The target is a YCII-related domain-containing protein from Alphaproteobacteria.

Target sequence: MPMFAFICRDGGDKSEARRTHLIEHLRYVESIVDHMVVGGPCPPTAPFDLRQFEASLMVYKAETMSQARELLENDPYYKNKIWDSVETLLFNPVAGTYIGGTTWDIVDGQMIRKANAQTAE

Starting nanobody, numbered sequentially along the chain: QVQLQESGGGLVQAGGSLRLSCAASRSGVFMLLVNWYRQPPGMQRELVATIFGPFNTYYADSVKGRFTISRDRARNTVYLQMNSLKPEDTGVYYCNAEIVDFEEDDLGEYWGQGTQVTVSS

Predicted starting complex, target first:
Amino acid sequence: MPMFAFICRDGGDKSEARRTHLIEHLRYVESIVDHMVVGGPCPPTAPFDLRQFEASLMVYKAETMSQARELLENDPYYKNKIWDSVETLLFNPVAGTYIGGTTWDIVDGQMIRKANAQTAE
Amino acid sequence: QVQLQESGGGLVQAGGSLRLSCAASRSGVFMLLVNWYRQPPGMQRELVATIFGPFNTYYADSVKGRFTISRDRARNTVYLQMNSLKPEDTGVYYCNAEIVDFEEDDLGEYWGQGTQVTVSS
């Protein structure tokens, strides 16, 4: 099933609005979690501040982009204009600790695909 | 009503270790953001460590590499493991948390009562 990544930027300080709608947002995410690959808020990095957020990264699995967009647009954070802009990407995860390392090996300087790799490339 | 309970403080020799615990008083709550603060004798309270979600941690420079903040979701508890303790680590340690209460549909900030840590030379 295809995976779609949404980079959802607040575009300013939405800290109060995020707090106001947090429980709605968490309940919504819970209701659709079987369609989520990964999701969460993105704190600032310069400087680091885990008490503030400037974006959310939301990654869904769906048959189409339109279906994935519908999952995003039903989120209370989208409906209440917390996310000022949304960048959309078709996503192919090929490496990472969440997928068990790499989907390939290097043998004698040649790349081979792992036999148990199920992740789209 | 939710309360935070700190435990694990005490008297320890320099170079020793302690583990502080911070537990929410009931089920049905989620500690979204947890801070440990400390107040040395005659000084202002200072941030020691933060945990947000399952993976994001932050440490004050004075404790980095010696202290570890961690979470046990099953016990609804956050820990501060304090190793290589120094006399300057002496103070009252406070747990501070933003807590989502799913039963009361509420988000609030809570403080524990504090636990004394005394490090003798």
């Amino acid at each position: 099933m295809p995976m779609f990544a949404f980079i959802c930027r607040d575009g300013g300080d939405k800290s109060e609005a995020r707090r106001t709608h947090l429980i709605e947002h968490l309940r919504y995410v819970e209701s659709i979690v079987d369609h989520m690959v990964v999701g969460g808020p993105c704190p600032p990095t310069a400087p680091f501040d885990l008490r503030q957020f400037e974006a959310s990264l939301m990654v869904y699995k769906a048959e189409t982009m339109s279906q994935a967009r519908e999952l995003l647009e039903n989120d209370p954070y989208y409906k209440n204009k917390i996310w000022d802009s949304v960048e959309t990407l078709l996503f192919n995860p090929v490496a990472g600790t969440y997928i068990g390392g790499t989907t390939w090996d290097i043998v004698d300087g040649q790349m081979i695909r792992k036999a148990n790799a199920q992740t789209a490339e | 009503q939710v309360q935070l309970q700190e435990s694990g403080g005490g008297l320890v020799q320099a170079g020793g270790s302690l583990r502080l615990s911070c537990a929410a008083s009931r089920s049905g709550v989620f500690m979204l953001l947890v801070n440990w603060y400390r107040q040395p004798p005659g000084m202002q309270r200072e941030l020691v460590a933060t945990i947000f979600g399952p993976f994001n941690t932050y440490y004050a420079d004075s404790v980095k590499g010696r202290f570890t903040i961690s979470r046990d979701r099953a016990r609804n508890t956050v820990y501060l493991q304090m190793n290589s303790l120094k006399p300057e680590d002496t103070g009252v340690y406070y747990c501070n948390a933003e807590i989502v209460d799913f039963e009361e549909d509420d988000l609030g900030e809570y403080w524990g009562q504090g636990t004394q840590v005394t490090v003798s030379s």

All structures and binding effects here are computed predictions, not experimental measurements.

## Candidate 1

What does L33E+F55H+E98A, one mutation in each CDR loop, do to the starting design?

Result: It ranks far worse. Originally, L33 lies against target R51 and F55 against target Y98, while E98 grazes target R19 and R51. The candidate cannot be placed reliably, so lost nonpolar packing is only a possible explanation.

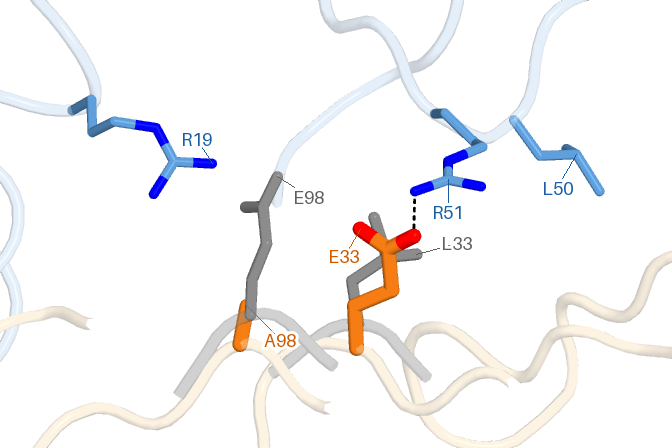
L33E+E98A near target R19, L50 and R51, with old side chains gray, new ones orange and target residues blue. The close-ups each come from a single predicted structure, whose polar contacts are dashed; the discussion ignores those that don't recur across predictions.

## Candidate 2

How does L33Y+F55K+T57I, in CDR1 and CDR2, compare with the start?

Result: Predicted binding is greatly reduced, and no dependable complex emerges. Tyrosine may crowd target R51, and lysine may suit target Y98 less than phenylalanine does. The original T57 only brushes target L50.

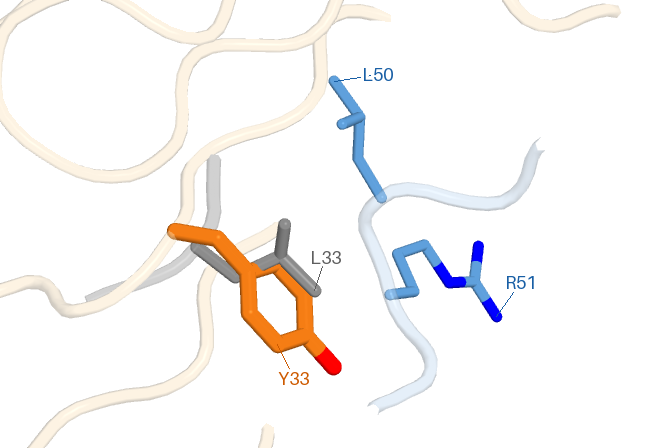
L33Y beside target L50 and R51.

## Candidate 3

What if CDR3 receives F102E+D106I?

Result: The candidate greatly underperforms the start in silico. F102 normally rests on target L26 and makes a backbone hydrogen bond to target R27, while D106 skims target I23. The new contacts are uncertain, but glutamate is plausibly a poor partner for leucine.

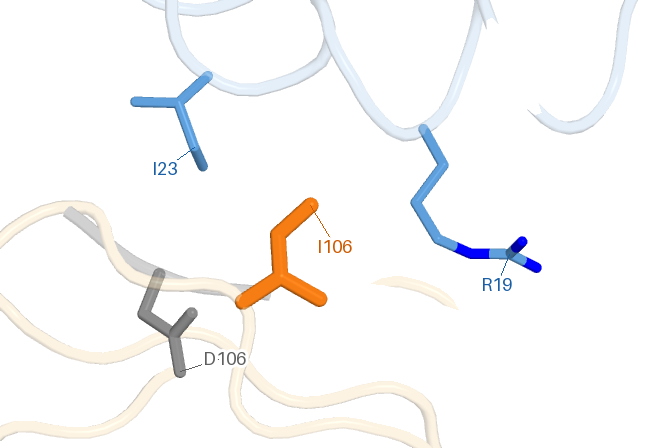
D106I near target R19 and I23.

## Candidate 4

How do the smaller side chains of T57A+F102L+L107G fare?

Result: They are predicted to be very harmful. Glycine removes the CDR3 side chain covering target R19 and L22, and F102L removes the ring against target L26. Lost packing is a reasonable guess, though the new arrangement is unresolved.

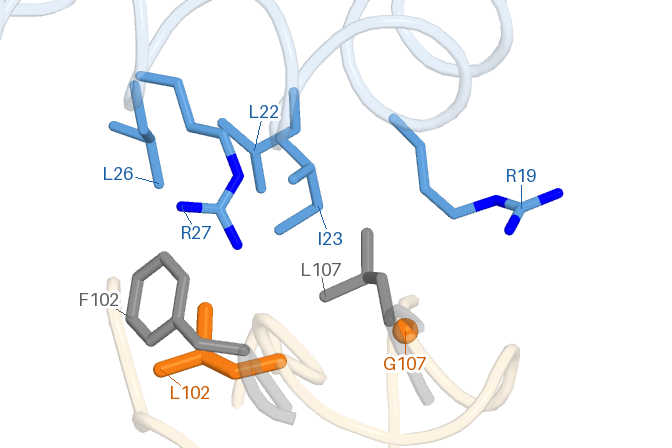
L107G+F102L with target R19, L22, I23, L26 and R27.

## Candidate 5

What follows from L32E+L33P+Y58K, in CDR1 and CDR2?

Result: It ranks worse than the start, with no trustworthy binding geometry. Proline may distort the loop facing target R51, and lysine replaces a ring lying on target F48. The original L32 hardly reaches target L22.

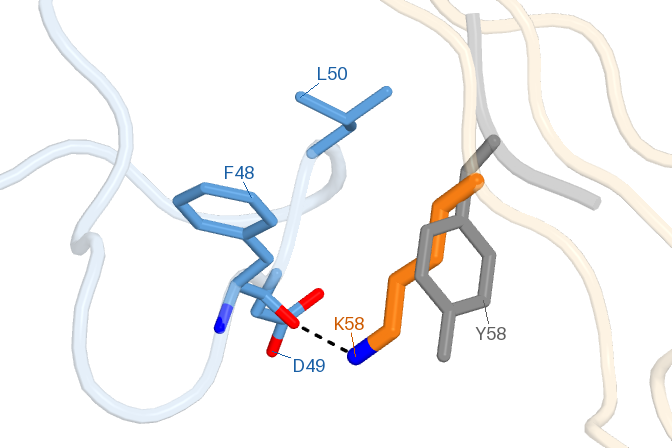
Y58K beside target F48, D49 and L50.

## Candidate 6

What about L32S+Y58W+F102V, which alters no charge?

Result: A weaker binder than the start is expected. Its position on the target is unclear. Tryptophan might be too bulky beside target F48, or valine too short to reach target L26.

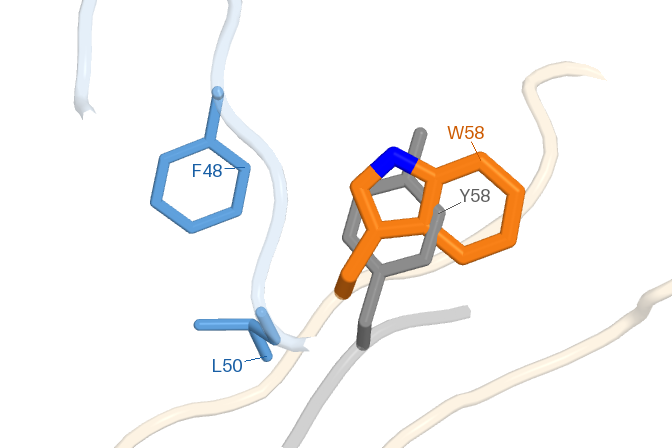
Y58W beside target F48 and L50.

## Candidate 7

Where does F52M+D105W, in CDR2 and CDR3, stand?

Result: It underperforms the start in silico. F52 normally nestles among target P41, L50 and F53, while D105 touches target I23 and forms a salt bridge with R27. Losing either ring or charge could matter, but there is no reliable structure to consult.

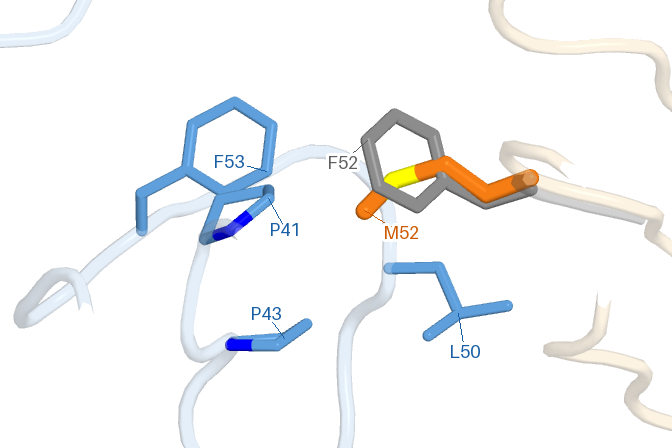
F52M among target P41, P43, L50 and F53.

## Candidate 8

What does N56S+L107F change in those same loops?

Result: Predicted binding is improved, making this the best design so far. S56 keeps the contact with target L50. F107 covers target R19 and L22, as leucine does, and also reaches I23, while binder F102 gains packing against target R27. The broader ring may fit this helical surface better, though neither mutation is tested alone.

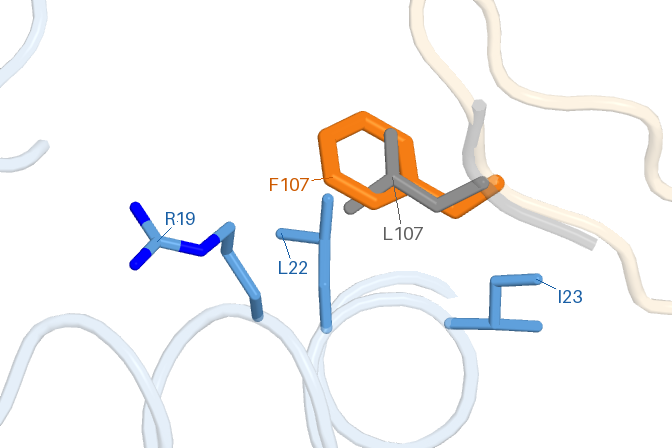
L107F with target R19, L22 and I23.

## Candidate 9

With N56S+L107F carried forward, what is the effect of L33E+Y58D?

Result: The candidate ranks far worse and cannot be positioned with confidence. Acids replace the leucine against target R51 and the ring against target F48 and L50. Any attraction to the arginine apparently fails to repay the lost nonpolar surface.

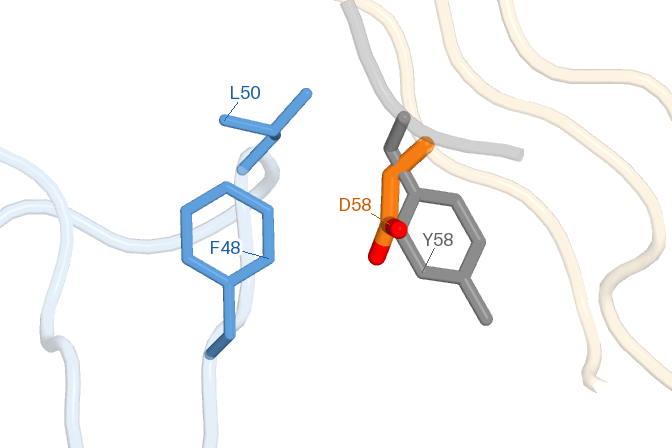
Y58D beside target F48 and L50.

## Candidate 10

How does the best design so far respond to F55I+D106E+F107L?

Result: Predicted binding is reduced. I55 loses target Y98, and L107 keeps target L22 but gives up R19 and I23. E106, like aspartate, only skims target I23. Thinner packing in both loops may be responsible.

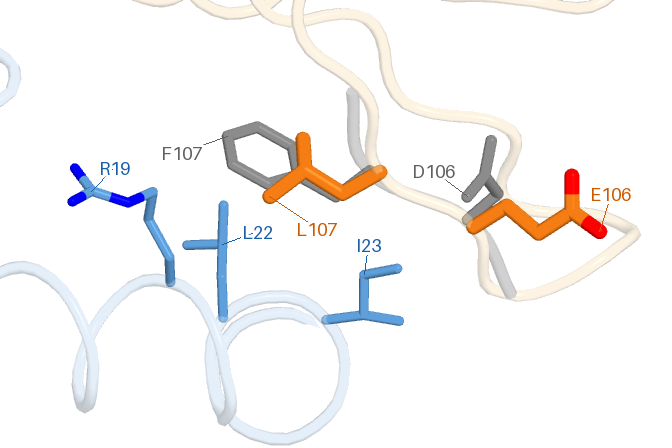
F107L+D106E near target R19, L22 and I23.

## Candidate 11

What if S56Y+F107L adds a ring to CDR2 and removes one from CDR3?

Result: The exchange is predicted to be harmful. Y56 keeps target L50 and adds F48, but L107 loses target I23, and binder F102 loses its packing against target R27. The new ring seems not to compensate.

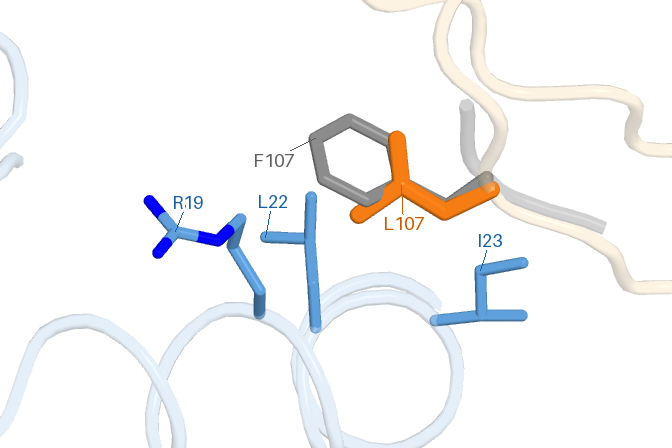
F107L with target R19, L22 and I23.

## Candidate 12

And with a third mutation, giving S56Y+F102L+F107L?

Result: This also ranks worse than the best design so far. L102 keeps the backbone hydrogen bond to target R27 but no longer lies against L26 or R27. Binder positions 56 and 107 retain their partners here, which suggests a role for the missing F102 ring, although bonds around target R51 also rearrange.

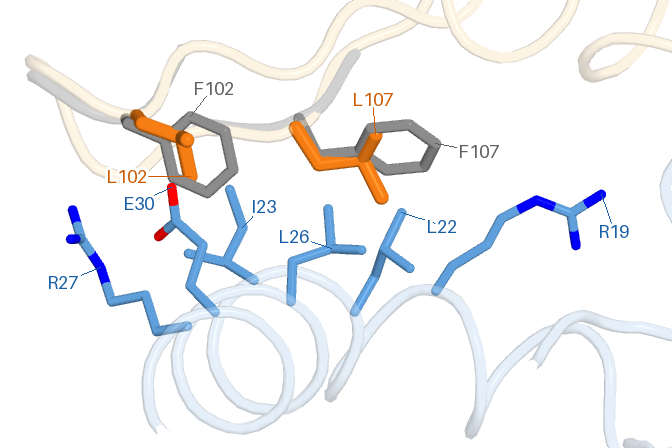
F107L+F102L with target R19, L22, I23, L26 and R27.

## Candidate 13

What comes of F52Y+E98D+D106K, in CDR2 and CDR3?

Result: It outperforms candidate 8 in silico and becomes the best design so far. Y52 keeps target P41 and F53 and regains L50. Where E98 has no steady partner, D98 forms salt bridges with target R19 and R51. Binder N96 and E109 also bond to R51, as binder Y37 lets go. K106 only brushes target I23. Better charge pairing may contribute, but no mutation is isolated.

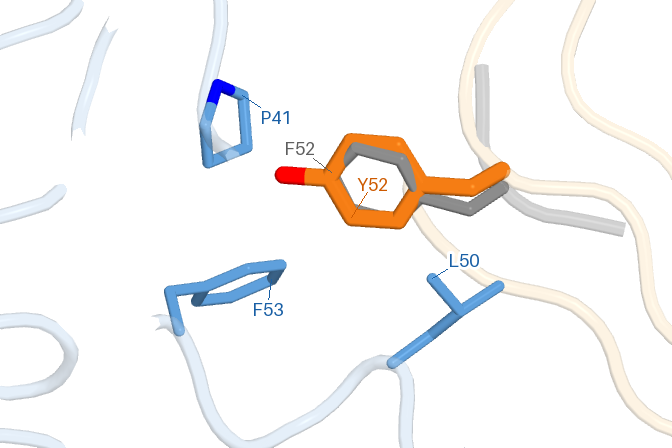
F52Y among target P41, L50 and F53.

## Candidate 14

Building on that design, how does the all-nonpolar F30L+F55M+I99V fare?

Result: A stronger binder is expected, and all three mutations are carried forward. M55 settles against target Y98, which F55 by now only grazes. L30 in CDR1 just reaches target L26, and position 99 still has no steady contact. Binder F102 takes over target I23 from F107, and D98 loses target R19. These mixed changes leave the cause uncertain.

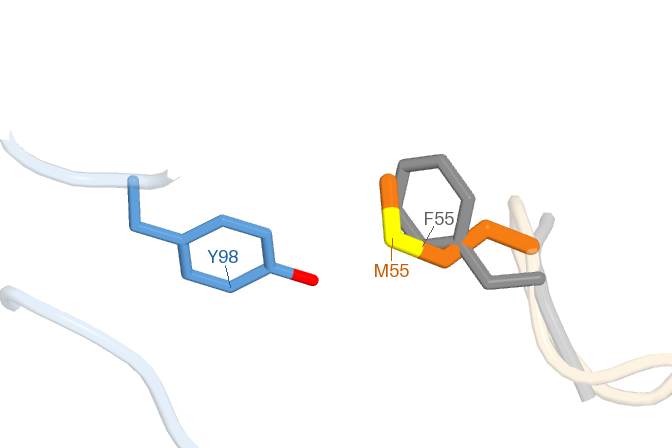
F55M beside target Y98.

## Candidate 15

What happens when N96Y+D98W+D105M enlarges CDR3 side chains in candidate 14?

Result: Predicted binding is sharply reduced. W98 meets target R51 and F53, and M105 meets target I23. However, target R51 loses its hydrogen bond from N96 and salt bridges from D98 and E109, and target R27 loses its bridge from D105. Bulk appears a poor substitute for these polar bonds.

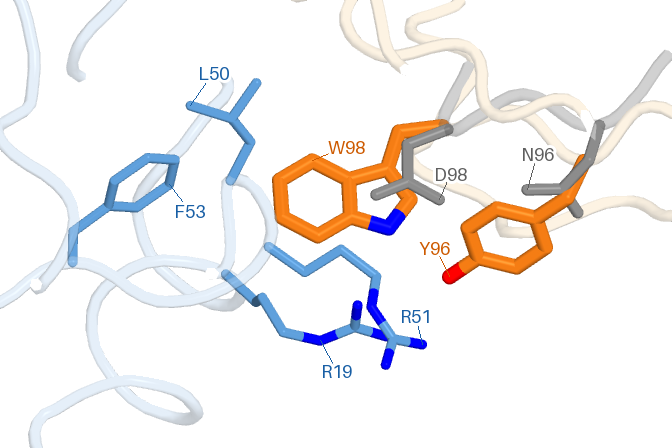
D98W+N96Y near target R19, L50, R51 and F53.

## Candidate 16

How does L32M+L33A+F107S, in CDR1 and CDR3, compare?

Result: It ranks far worse than the best design so far. M32 gains target L26, but A33 loses target L50 and R51, and S107 scarcely reaches target R19 and L22. Binder M55 also leaves target Y98. The smaller side chains probably leave gaps.

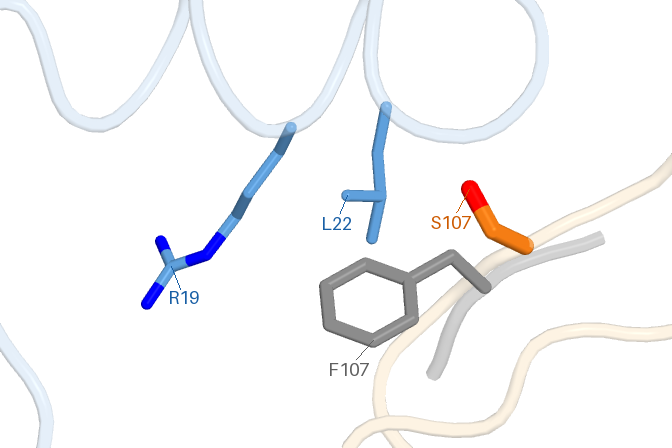
F107S near target R19 and L22.

## Candidate 17

What does N96Q+E103D do, lengthening one CDR3 side chain and shortening another?

Result: The pair is predicted to be very harmful. Q96 preserves the hydrogen bond to target R51, and position 103 has no steady contact either way. Target I23 loses binder V100 and F102 but gains F107. The contacts do not explain so large a drop.

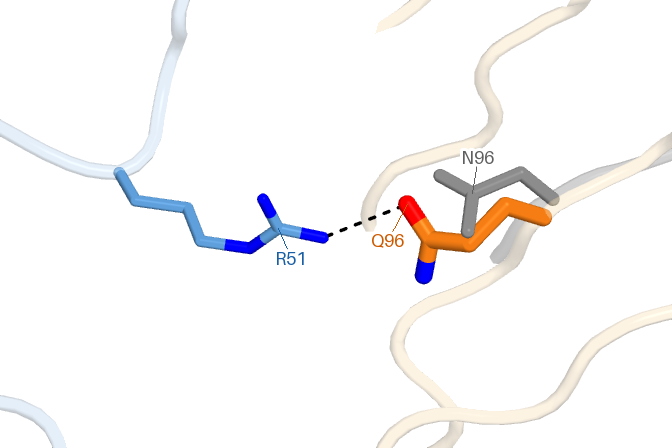
N96Q beside target R51.

## Candidate 18

Where does L30R+L32F+E109D, in CDR1 and CDR3, land?

Result: In silico it greatly underperforms the best design so far, with no credible placement. L30 and L32 only skim target L26 and L22, so larger replacements might crowd the helix. Aspartate might also be too short to keep E109's salt bridge with target R51.

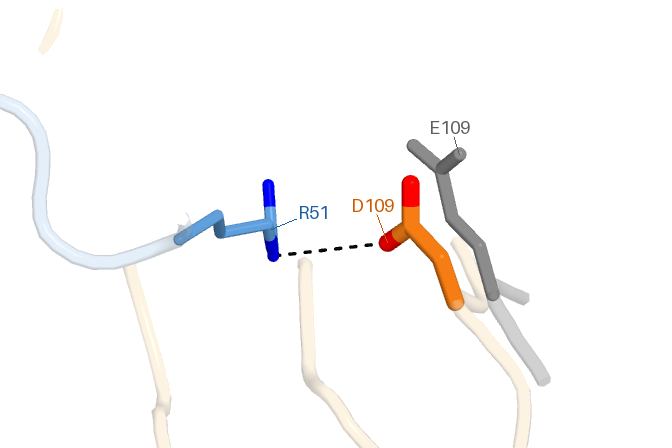
E109D beside target R51.

## What the predictions favor

The overall best is candidate 14, carrying F30L+F52Y+F55M+N56S+E98D+I99V+D106K+L107F. It ranks far better than the start, and its interface is predicted with moderate confidence.

Final sequence: QVQLQESGGGLVQAGGSLRLSCAASRSGVLMLLVNWYRQPPGMQRELVATIYGPMSTYYADSVKGRFTISRDRARNTVYLQMNSLKPEDTGVYYCNADVVDFEEDKFGEYWGQGTQVTVSS

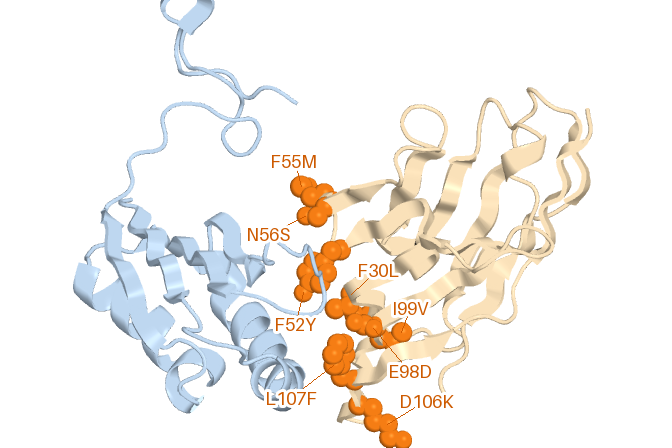
The final complex, with the target pale blue, the binder pale orange and side chains that differ from the start as orange spheres.

Because mutations always come in groups, preferences at single positions are inferences. Along the target's helical surface, the predictions favor nonpolar cover from CDR3: V100 on I23 and L26, aromatic F102 on I23, L26 and R27, and aromatic F107 on R19 and L22.

Against the target's strand and loop residues, they favor rings and sizeable nonpolar side chains: Y52 on P41, L50 and F53, Y58 on F48 and L50, L33 on L50 and R51, and M55 on Y98.

For target R51 and R27, they favor polar partners. R51 takes salt bridges from binder D98 and E109 and a hydrogen bond from N96, while R27 pairs with binder D105.

The predictions argue against charges at binder positions 33, 55, 58 and 102, smaller side chains at 33, 102 and 107, and bulky replacements for the arginines' polar partners.